# Designing a nanobody against a Bacteroidota transposase: a review of the site and the swaps

A phenylalanine in a loop, followed directly by proline and leucine and then by a run of basic residues, gives this site its character: a greasy knob beside a patch of positive charge. The target is a transposase from Bacteroidota, the kind of enzyme that moves DNA segments, and the chain shown may be a single domain of it. The binder is a nanobody. Structures and binding verdicts alike are computed, each verdict a prediction resting on a modelled interface; nothing here has been measured.

Target sequence: MSKRALKTYISKLPKKALEEQILELYEKFPAVKTYYDFAFNPKEDKLIQDAKAKIANEYFPLKRKRPKARRSVAQKFLKHFIKLGVDPHLVADVMCYNLEIALTFSMDKNVPDSFFRSMLNSFNELIQYTSVQGILPEFKERILKIYTDTQKQRWLFDDEFSKGLDIIDLD

Starting binder sequence: DVQLQASGGGSVQAGGSLRLSCVASQNIASMRLFGWYRQVPGSQRERVALIFRDIARYAGSVEGRFTISRDNAKNSIYLQMNNLKPEDSAVYYCRAKSRDSYWGQGTQVTVSS

Co-folded model of the target and the binder:
Amino acid sequence: MSKRALKTYISKLPKKALEEQILELYEKFPAVKTYYDFAFNPKEDKLIQDAKAKIANEYFPLKRKRPKARRSVAQKFLKHFIKLGVDPHLVADVMCYNLEIALTFSMDKNVPDSFFRSMLNSFNELIQYTSVQGILPEFKERILKIYTDTQKQRWLFDDEFSKGLDIIDLD
Amino acid sequence: DVQLQASGGGSVQAGGSLRLSCVASQNIASMRLFGWYRQVPGSQRERVALIFRDIARYAGSVEGRFTISRDNAKNSIYLQMNNLKPEDSAVYYCRAKSRDSYWGQGTQVTVSS
Repeated sequence: MSKRALKTYISKLPKKALEEQILELYEKFPAVKTYYDFAFNPKEDKLIQDAKAKIANEYFPLKRKRPKARRSVAQKFLKHFIKLGVDPHLVADVMCYNLEIALTFSMDKNVPDSFFRSMLNSFNELIQYTSVQGILPEFKERILKIYTDTQKQRWLFDDEFSKGLDIIDLD
Repeated sequence: DVQLQASGGGSVQAGGSLRLSCVASQNIASMRLFGWYRQVPGSQRERVALIFRDIARYAGSVEGRFTISRDNAKNSIYLQMNNLKPEDSAVYYCRAKSRDSYWGQGTQVTVSS
């Protein structure tokens, strides 16, 4: 609907007008600037390294004595990377990293039930994303290791975690 | 139970380099979190470097000068310390974490001006 109307509008513009419009969007909107800057000079390794470091700092901080363990930090990075079109293998790697560091954090700490619910959602998102992107076989062993670790720690919602494994086996 | 043996400390002049080693008694390939910490007498132990899987992070006072690494084949964790300063003098402890944290016995680093 709005996309169809936009297509009709731009199909009538001369090339010069299209160029000017794209450049105006680039100057006005940080999201557009980020998109084009990434498309022409992709620094995916740096983006991934920075994201992983900031995720890790939530659970195992260097300066502060108490971890904040804000699960939204990883969620925001992952949403951003998907919008940017980052290589799906790198996105899936960050999804696994987030679950793995959460597992390491919870080994010796009491966490609220909402922690386990959030990590279940992240686990389901990992399986769904890797399946949709056609890269699930490459992450199957790592996902199974994550699942096994949740069972060793007796995480809540174990029935729902195991349903995710049924999807992996059905591929 | 994991036993950690720390070594490689010693005395060095400012600007010099040292490489600390920490050898584990068991296979560390399945462990994910490793670190180096340091302590000066009368002070709290401070975090120097942490590595989780493939990502290392450093205290600001050592960033750019120190490098943490691990060698799973040698069951070892390393800290390469370059451009050492007198304020880097401390006992350095390695750490490996699974369910529990395991600590090395410490190795003394002394940097003279």

Numbers run sequentially along each chain as shown, not by an antibody scheme. The phenylalanine is target Phe60, with Pro61 and Leu62 after it. Beside the loop lie helices carrying Lys52, Ala53, Ala56 and Asn57, then Tyr97, Glu100, Ile101 and Thr104.

In the starting model, binder Leu33 (CDR1) and Leu50 (CDR2) pack against Phe60, and Leu50 also reaches Leu62. The rest of CDR2 covers the helices: Phe52 lies against Tyr97, Glu100, Ile101 and Thr104, Arg53 pairs with Glu100, and Asp54 pairs with Lys52. Lys97 in CDR3 packs on Phe60 and pairs with Asp108. Each mutant below is compared with the template, meaning the best design so far.

## Trial 1: Ser98Gly

Ser98 sits in CDR3, where it makes only slight contact with target Met107. The swap to glycine removes its small polar side chain.

Ser98Gly is predicted to be a gain for binding, and it becomes the template. Gly98 still just grazes Met107, so the contacts do not explain the improvement. Glycine's extra backbone freedom may help CDR3 settle, but that is only an inference.

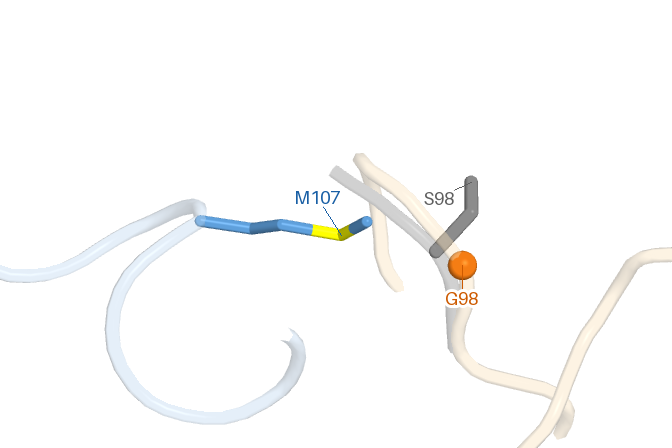
Close-up of Ser98Gly beside target Met107, with the old side chain in gray, the new residue in orange and the target in blue. Each close-up shows one of several predicted models, with close polar atoms joined by dashes; the text counts only contacts that most of the models share.

## Trial 2: Leu50Ile

Leu50, in CDR2, packs on target Phe60 and Leu62, at the heart of the greasy loop. Isoleucine has the same number of carbons but branches closer to the backbone.

For the binder carrying Leu50Ile, association with the target is predicted to be strongly disfavored relative to the template, which stays as it was. The model finds no pose it can trust, so no new contacts can be read. Since the oily character is unchanged, side-chain shape is the likelier problem.

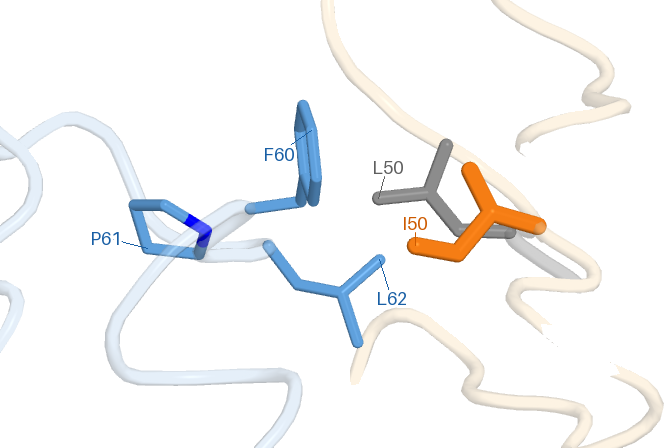
Close-up of Leu50Ile near target Phe60, Pro61 and Leu62, with the mutant laid onto the template's pose.

## Trial 3: Arg57Pro

Binder Arg57, late in CDR2, does several jobs. It packs on target Ala53, Ala56 and Leu62, and its side chain hydrogen-bonds to target Asn57 and to the backbone of Phe60. Proline is short, rigid and uncharged.

Predicted affinity for Arg57Pro shows a large decline from the template, which is kept. No reliable placement emerges for the mutant. The probable cause is the loss of arginine's polar side chain, which proline cannot replace as a bonding partner for Asn57 and the loop.

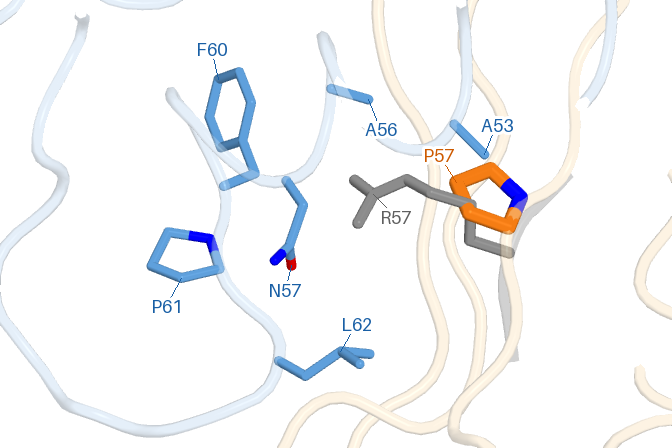
Close-up of Arg57Pro with target Ala53, Ala56, Asn57, Phe60, Pro61 and Leu62.

## Trial 4: Ile55Asp/Gly98Tyr

Two swaps arrive together. Ile55 in CDR2 packs on target Gln49, Lys52, Ala53 and Tyr97, while Gly98 in CDR3 touches Met107 only lightly. The first swap puts an acid in place of an oily side chain; the second puts a bulky aromatic where there was none.

The predicted binding call for Ile55Asp/Gly98Tyr is a large loss, and the template stands. The model is too unsure of the complex to show new contacts. An acid is poorly suited to packing against Ala53 and Tyr97, but the bulk at position 98 could equally be at fault.

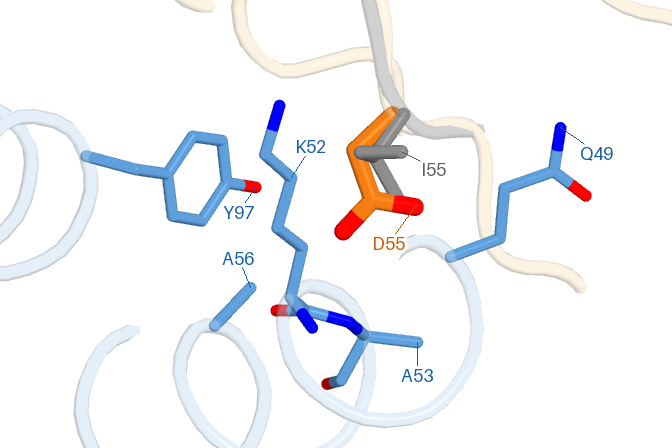
Close-up of Ile55Asp near target Gln49, Lys52, Ala53, Ala56 and Tyr97, with the mutant laid onto the template's pose.

## Trial 5: Phe52Leu/Gly98Ile

Phe52 in CDR2 spreads over target Tyr97, Glu100, Ile101 and Thr104. Here it becomes leucine, which is oily but smaller and not aromatic. Gly98, with its faint contact to Met107, becomes isoleucine.

Phe52Leu/Gly98Ile is predicted to be a severe loss for binding, so the template is unchanged. Its pose is unresolved. Leucine offers less surface to the helix than phenylalanine does, which may matter, though the pair cannot be separated.

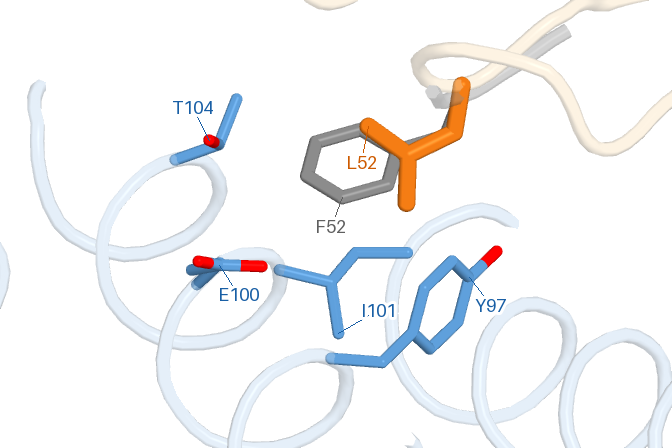
Close-up of Phe52Leu with target Tyr97, Glu100, Ile101 and Thr104, the mutant laid onto the template's pose.

## Trial 6: Phe52Asp/Asp54Gln/Tyr58Leu

All three swaps fall in CDR2. Phe52 covers Tyr97, Glu100, Ile101 and Thr104. Asp54 forms a salt bridge with target Lys52, though it also sits near the like-charged Asp93. Tyr58 only brushes Leu62.

For the binder carrying Phe52Asp/Asp54Gln/Tyr58Leu, association is predicted to be heavily disfavored, and the template remains. No dependable interface is modelled. Phe52Asp would bring a negative charge towards Glu100, a plausible source of repulsion, but none of the three swaps can be blamed on this evidence.

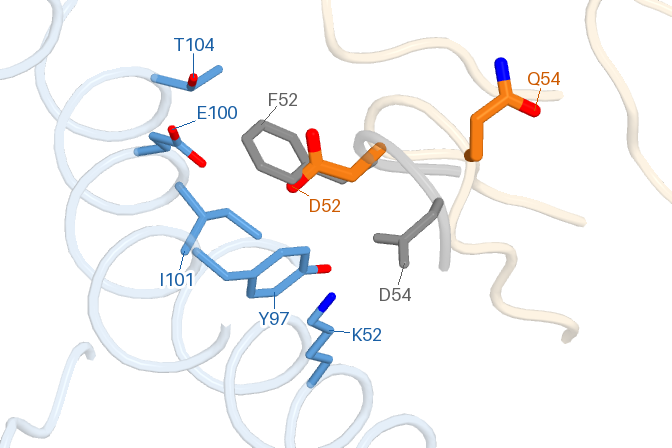
Close-up of Phe52Asp and Asp54Gln near target Lys52, Tyr97, Glu100, Ile101 and Thr104, with the mutant laid onto the template's pose.

## Trial 7: Tyr58Leu

One of those swaps now stands alone. Tyr58 has only its light touch on target Leu62, and leucine removes both the ring and the hydroxyl.

Predicted affinity for Tyr58Leu falls far below the template, which is retained. Again the modelled pose is not dependable. So slight a contact does not account for so large a loss; the tyrosine may matter to the shape of the binder itself, but the model does not show how.

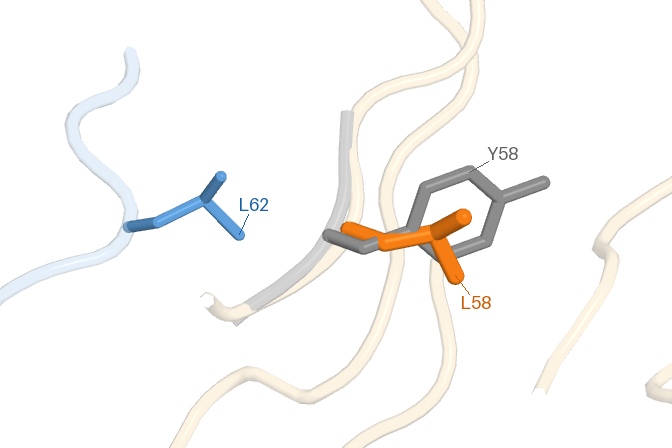
Close-up of Tyr58Leu beside target Leu62, with the mutant laid onto the template's pose.

## Trial 8: Arg32Asn

Arg32 in CDR1 has mixed surroundings: a salt bridge with target Asp149, but also the like charge of Lys145 close by. Asparagine is shorter and neutral.

The predicted binding call for Arg32Asn is a gain, and the mutant becomes the template. Asn32 makes just a slight contact with Thr104, and the salt bridge is gone. Relief from the repulsion near Lys145 may outweigh that lost pairing.

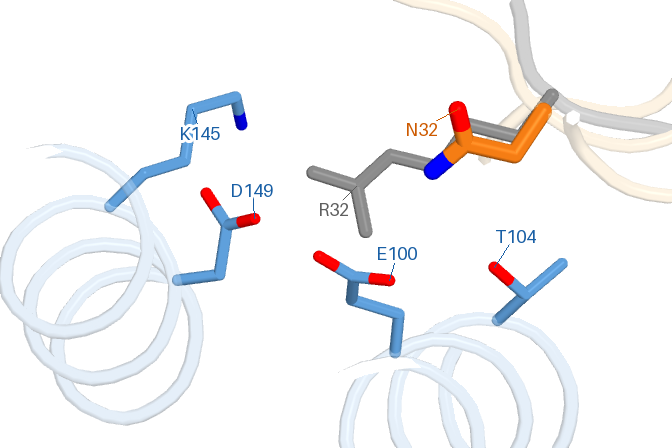
Close-up of Arg32Asn with target Glu100, Thr104, Lys145 and Asp149.

## Trial 9: Arg57Ile

Arg57 comes up again. In the current template it packs on target Ala53, Ala56, Asn57 and Leu62, and keeps its side-chain hydrogen bonds to Asn57 and the Phe60 backbone. Isoleucine can pack but cannot form those bonds.

Arg57Ile is predicted to be a large loss for binding, so the template holds. The mutant's pose is too uncertain to interpret. An oily side chain does not make up for the missing polar group, which is in keeping with the proline result.

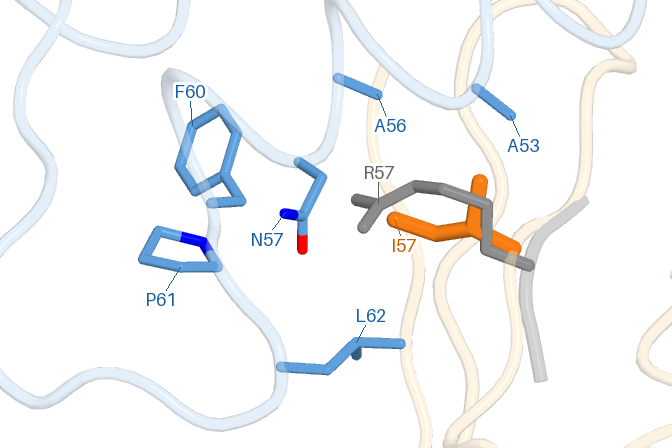
Close-up of Arg57Ile with target Ala53, Ala56, Asn57, Phe60, Pro61 and Leu62.

## Trial 10: Leu50Lys/Asp54Asn/Lys97Phe

Leu50 packs on Phe60 and Leu62; Asp54 pairs with Lys52 and lies near Asp93. Lys97 in CDR3 packs on Phe60, forms a salt bridge with Asp108, and hydrogen-bonds through its side chain to the backbone of Thr104. The swaps put a charge at position 50 and remove one at each of the other two.

For the binder carrying Leu50Lys/Asp54Asn/Lys97Phe, association is predicted to be far weaker than for the template, which stays. No trustworthy contacts are available. The swaps give up two charge pairings, a reasonable suspect, though the loss cannot be assigned to any one of them.

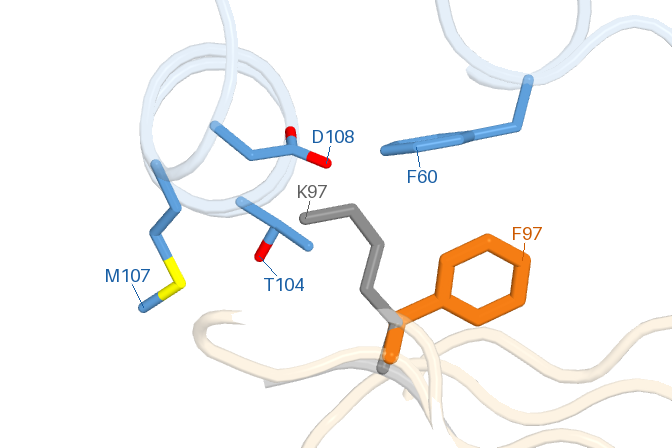
Close-up of Lys97Phe near target Phe60, Thr104, Met107 and Asp108, with the mutant laid onto the template's pose.

## Trial 11: Asn32Asp/Ile55Val/Ser101Asp

Asn32 lightly touches Thr104. Ile55 packs on Gln49, Lys52, Ala53 and Tyr97. Ser101, in CDR3, has no steady contact with the target. Two of the swaps add acids, and the third trims an oily side chain slightly.

Predicted affinity for Asn32Asp/Ile55Val/Ser101Asp improves on the template, and all three swaps are carried forward. Val55 keeps Lys52, Ala53 and Tyr97 but loses Gln49. Asp32 still only skims Thr104, and Asp101 finds no steady partner. Elsewhere, the backbone of Phe52 gains a hydrogen bond to Tyr97, while Lys97 loses its bond to the Thr104 backbone. The added negative charge may suit a target this rich in lysine and arginine, but the gain belongs to the set.

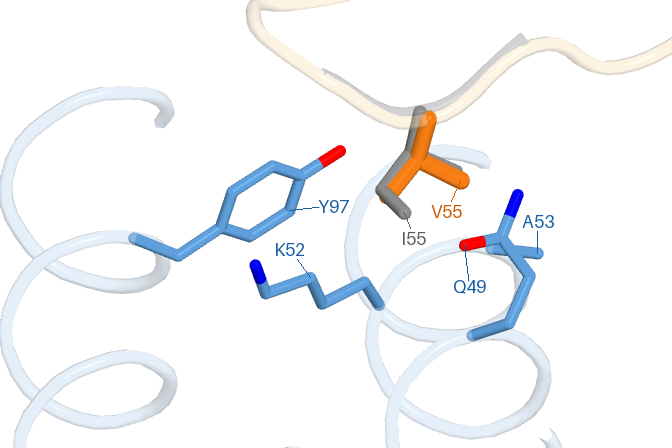
Close-up of Ile55Val with target Gln49, Lys52, Ala53 and Tyr97.

## Trial 12: Arg53Asn

Binder Arg53, in CDR2, packs on target Glu100 and forms a salt bridge with it, despite the like charge of Arg142 nearby. Asparagine is shorter and neutral.

The predicted binding call for Arg53Asn is a large loss, and the template is kept. The binder settles in a different pose, in which Asn53 hydrogen-bonds to Asp149 instead. Losing the charge pairing with Glu100 is the likely cause; one neutral hydrogen bond appears to be a poor exchange.

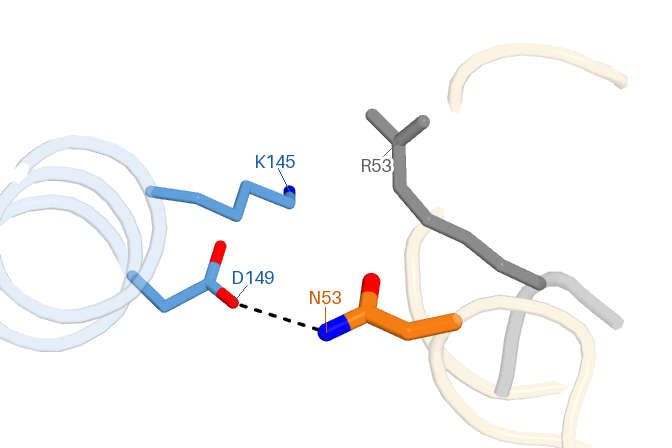
Close-up of Arg53Asn near target Lys145 and Asp149, with the old binder laid onto the new pose.

## Trial 13: Ser30Gly/Asp100Gly

Neither Ser30 in CDR1 nor Asp100 in CDR3 has a steady contact with the target. Both become glycine, and the second swap also removes a negative charge.

Ser30Gly/Asp100Gly is predicted to be a gain for binding, and the pair joins the template. Gly30 still touches nothing steadily, Gly100 now grazes Met107, and the neighboring Lys97 gains packing on Met107. With less bulk at position 100, CDR3 may sit more easily against Met107, though the two swaps are not separated.

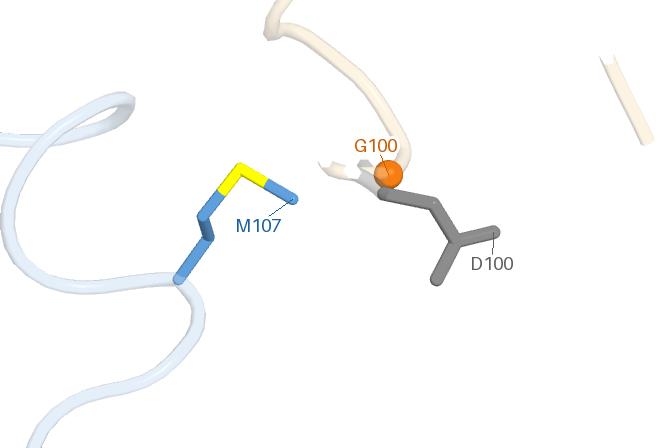
Close-up of Asp100Gly beside target Met107.

## Trial 14: Leu50Glu/Phe52Ile

Leu50 packs on Phe60 and Leu62. Phe52 lies across Tyr97, Glu100, Ile101 and Thr104, with its backbone bonded to Tyr97. One swap introduces an acid; the other replaces an aromatic ring with a smaller oily group.

For the binder carrying Leu50Glu/Phe52Ile, association is predicted to be much less favorable than for the template, which is unchanged. Glu50 keeps Leu62 but loses Phe60. Ile52 packs on Phe60 and Ile101 and keeps its backbone bond, but no longer packs on Tyr97, Glu100 or Thr104. Asp32 gains contact with Thr104, yet the salt bridges from Arg53 to Glu100 and from Asp54 to Lys52 both disappear. The smaller side chain at position 52 probably covers the helix less well, but the swaps share the blame.

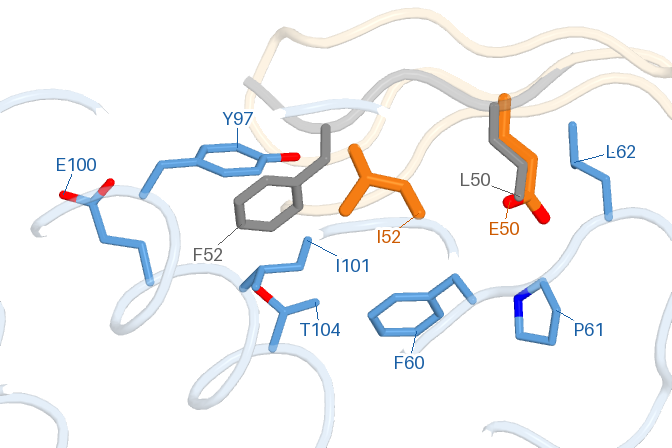
Close-up of Phe52Ile and Leu50Glu with target Phe60, Pro61, Leu62, Tyr97, Glu100, Ile101 and Thr104.

## Trial 15: Asp32Ala/Arg57Met/Arg99Ser

Asp32 skims Thr104. Arg57 has its full set of contacts: packing on Ala53, Ala56, Asn57 and Leu62, plus side-chain bonds to Asn57 and the Phe60 backbone. Arg99 in CDR3 lies near the like-charged Lys152.

Predicted affinity for Asp32Ala/Arg57Met/Arg99Ser drops steeply, leaving the template in place. Met57 packs only on Ala53 and Ala56, Ala32 still skims Thr104, and Ser99 lightly touches Met107. The backbone bond from Phe52 to Tyr97 is also lost. Methionine has length but cannot replace arginine's hydrogen bonds, which fits the decline without proving its source.

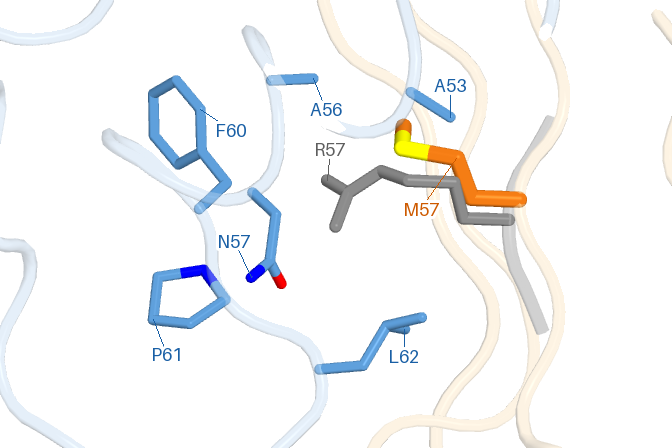
Close-up of Arg57Met with target Ala53, Ala56, Asn57, Phe60, Pro61 and Leu62.

## Trial 16: Arg53Pro/Arg57Tyr

Both swaps replace a CDR2 arginine. Arg53 packs on and pairs with Glu100, near Arg142. Arg57 grips Asn57 and the Phe60 backbone while packing on the neighboring helix and Leu62. Tyrosine can both pack and hydrogen-bond; proline's side chain can only pack.

The predicted binding call for Arg53Pro/Arg57Tyr is a loss, plain rather than large, and the template remains. Tyr57 keeps all of the old packing and bonds to the backbone of Ala56 and Phe60, but not to the Asn57 side chain. Pro53 packs on Tyr97, without the salt bridge to Glu100. Asp54 loses its pairing with Lys52, and Lys97 its packing on Met107. The missing charge pairs probably cost more than Tyr57 can recover.

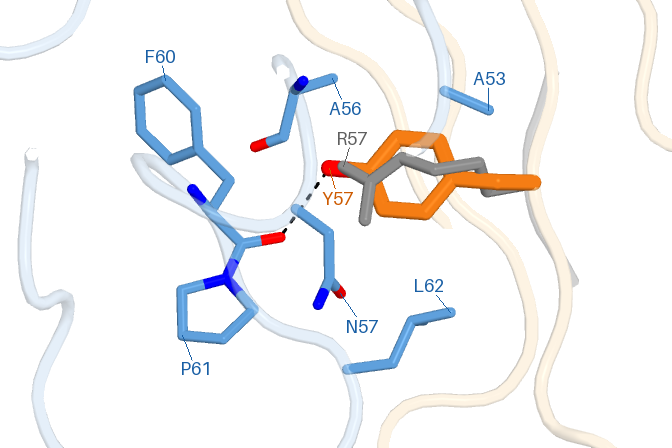
Close-up of Arg57Tyr with target Ala53, Ala56, Asn57, Phe60, Pro61 and Leu62.

## Trial 17: Leu33His/Leu50Arg/Phe52Ile

Leu33 packs on Phe60, and Leu50 on Phe60 and Leu62. Phe52 covers Tyr97, Glu100, Ile101 and Thr104 and holds its backbone bond to Tyr97. The swaps make two oily positions polar or charged and shrink the aromatic one.

Leu33His/Leu50Arg/Phe52Ile is predicted to be a large loss for binding, and the template stands. The complex is not placed with confidence. Arginine at position 50 would set a charge against the greasy loop and close to its basic stretch, a likely mismatch, but the three swaps cannot be untangled.

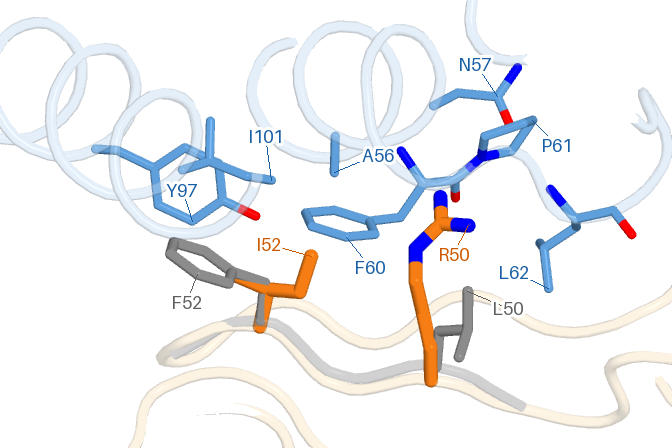
Close-up of Phe52Ile and Leu50Arg near target Ala56, Asn57, Phe60, Pro61, Leu62, Tyr97 and Ile101, with the mutant laid onto the template's pose.

## The best design

The best design overall is the template that emerged from trial 13. Relative to the start it carries Ser30Gly/Arg32Asp/Ile55Val/Ser98Gly/Asp100Gly/Ser101Asp, and its predicted binding is far better than the starting design's.

Final binder sequence: DVQLQASGGGSVQAGGSLRLSCVASQNIAGMDLFGWYRQVPGSQRERVALIFRDVARYAGSVEGRFTISRDNAKNSIYLQMNNLKPEDSAVYYCRAKGRGDYWGQGTQVTVSS

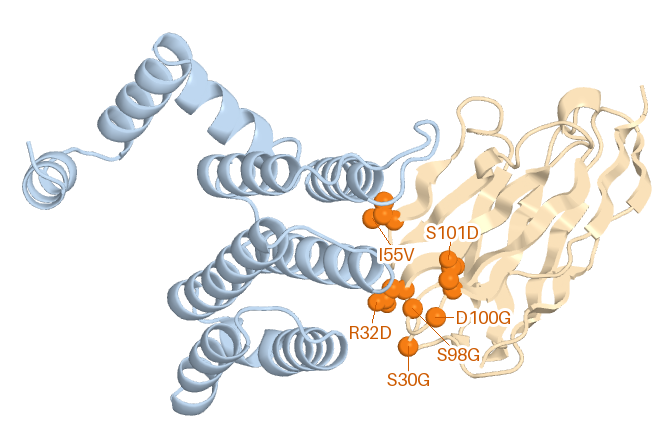
The whole final complex, with the target in pale blue, the binder in pale orange and the side chains that differ from the start as orange spheres.

## What this target wants from a binder

The predictions favor a CDR2 that is greasy at one end, aromatic in the middle and precisely charged around it. Position 50 wants leucine against Phe60 and Leu62: isoleucine fails by itself, and lysine, glutamate and arginine all sit in failed combinations. Leu33 supports the same loop, though its only replacement, histidine, came with other swaps. Position 52 appears to want phenylalanine over the Tyr97 to Thr104 helix face; leucine, isoleucine and aspartate all appear in losing mutants, but never alone.

Arginine is favored at two positions. Arg53 answers Glu100, and asparagine alone is a large predicted loss. Arg57 combines packing with bonds to target Asn57 and the Phe60 backbone; proline and isoleucine each fail alone, and methionine and tyrosine fail in company. Asp54, paired with Lys52, and Lys97, paired with Asp108, look worth keeping, on less certain evidence. Tyr58 should also stay, although its contacts do not show why.

Position 55 tolerates a modest oily trim to valine within a winning set, whereas aspartate appears in a losing one. At position 32, losing the arginine near Lys145 is favored, and aspartate is acceptable there. In CDR3, glycine at position 98 is a predicted gain by itself, and glycine at 100 belongs to a favorable pair; bulky residues at 98 appear only in failed combinations. The things to avoid, then, are charge against the Phe60 loop, neutral stand-ins for the two arginines, and extra bulk near Met107, the last with the most doubt.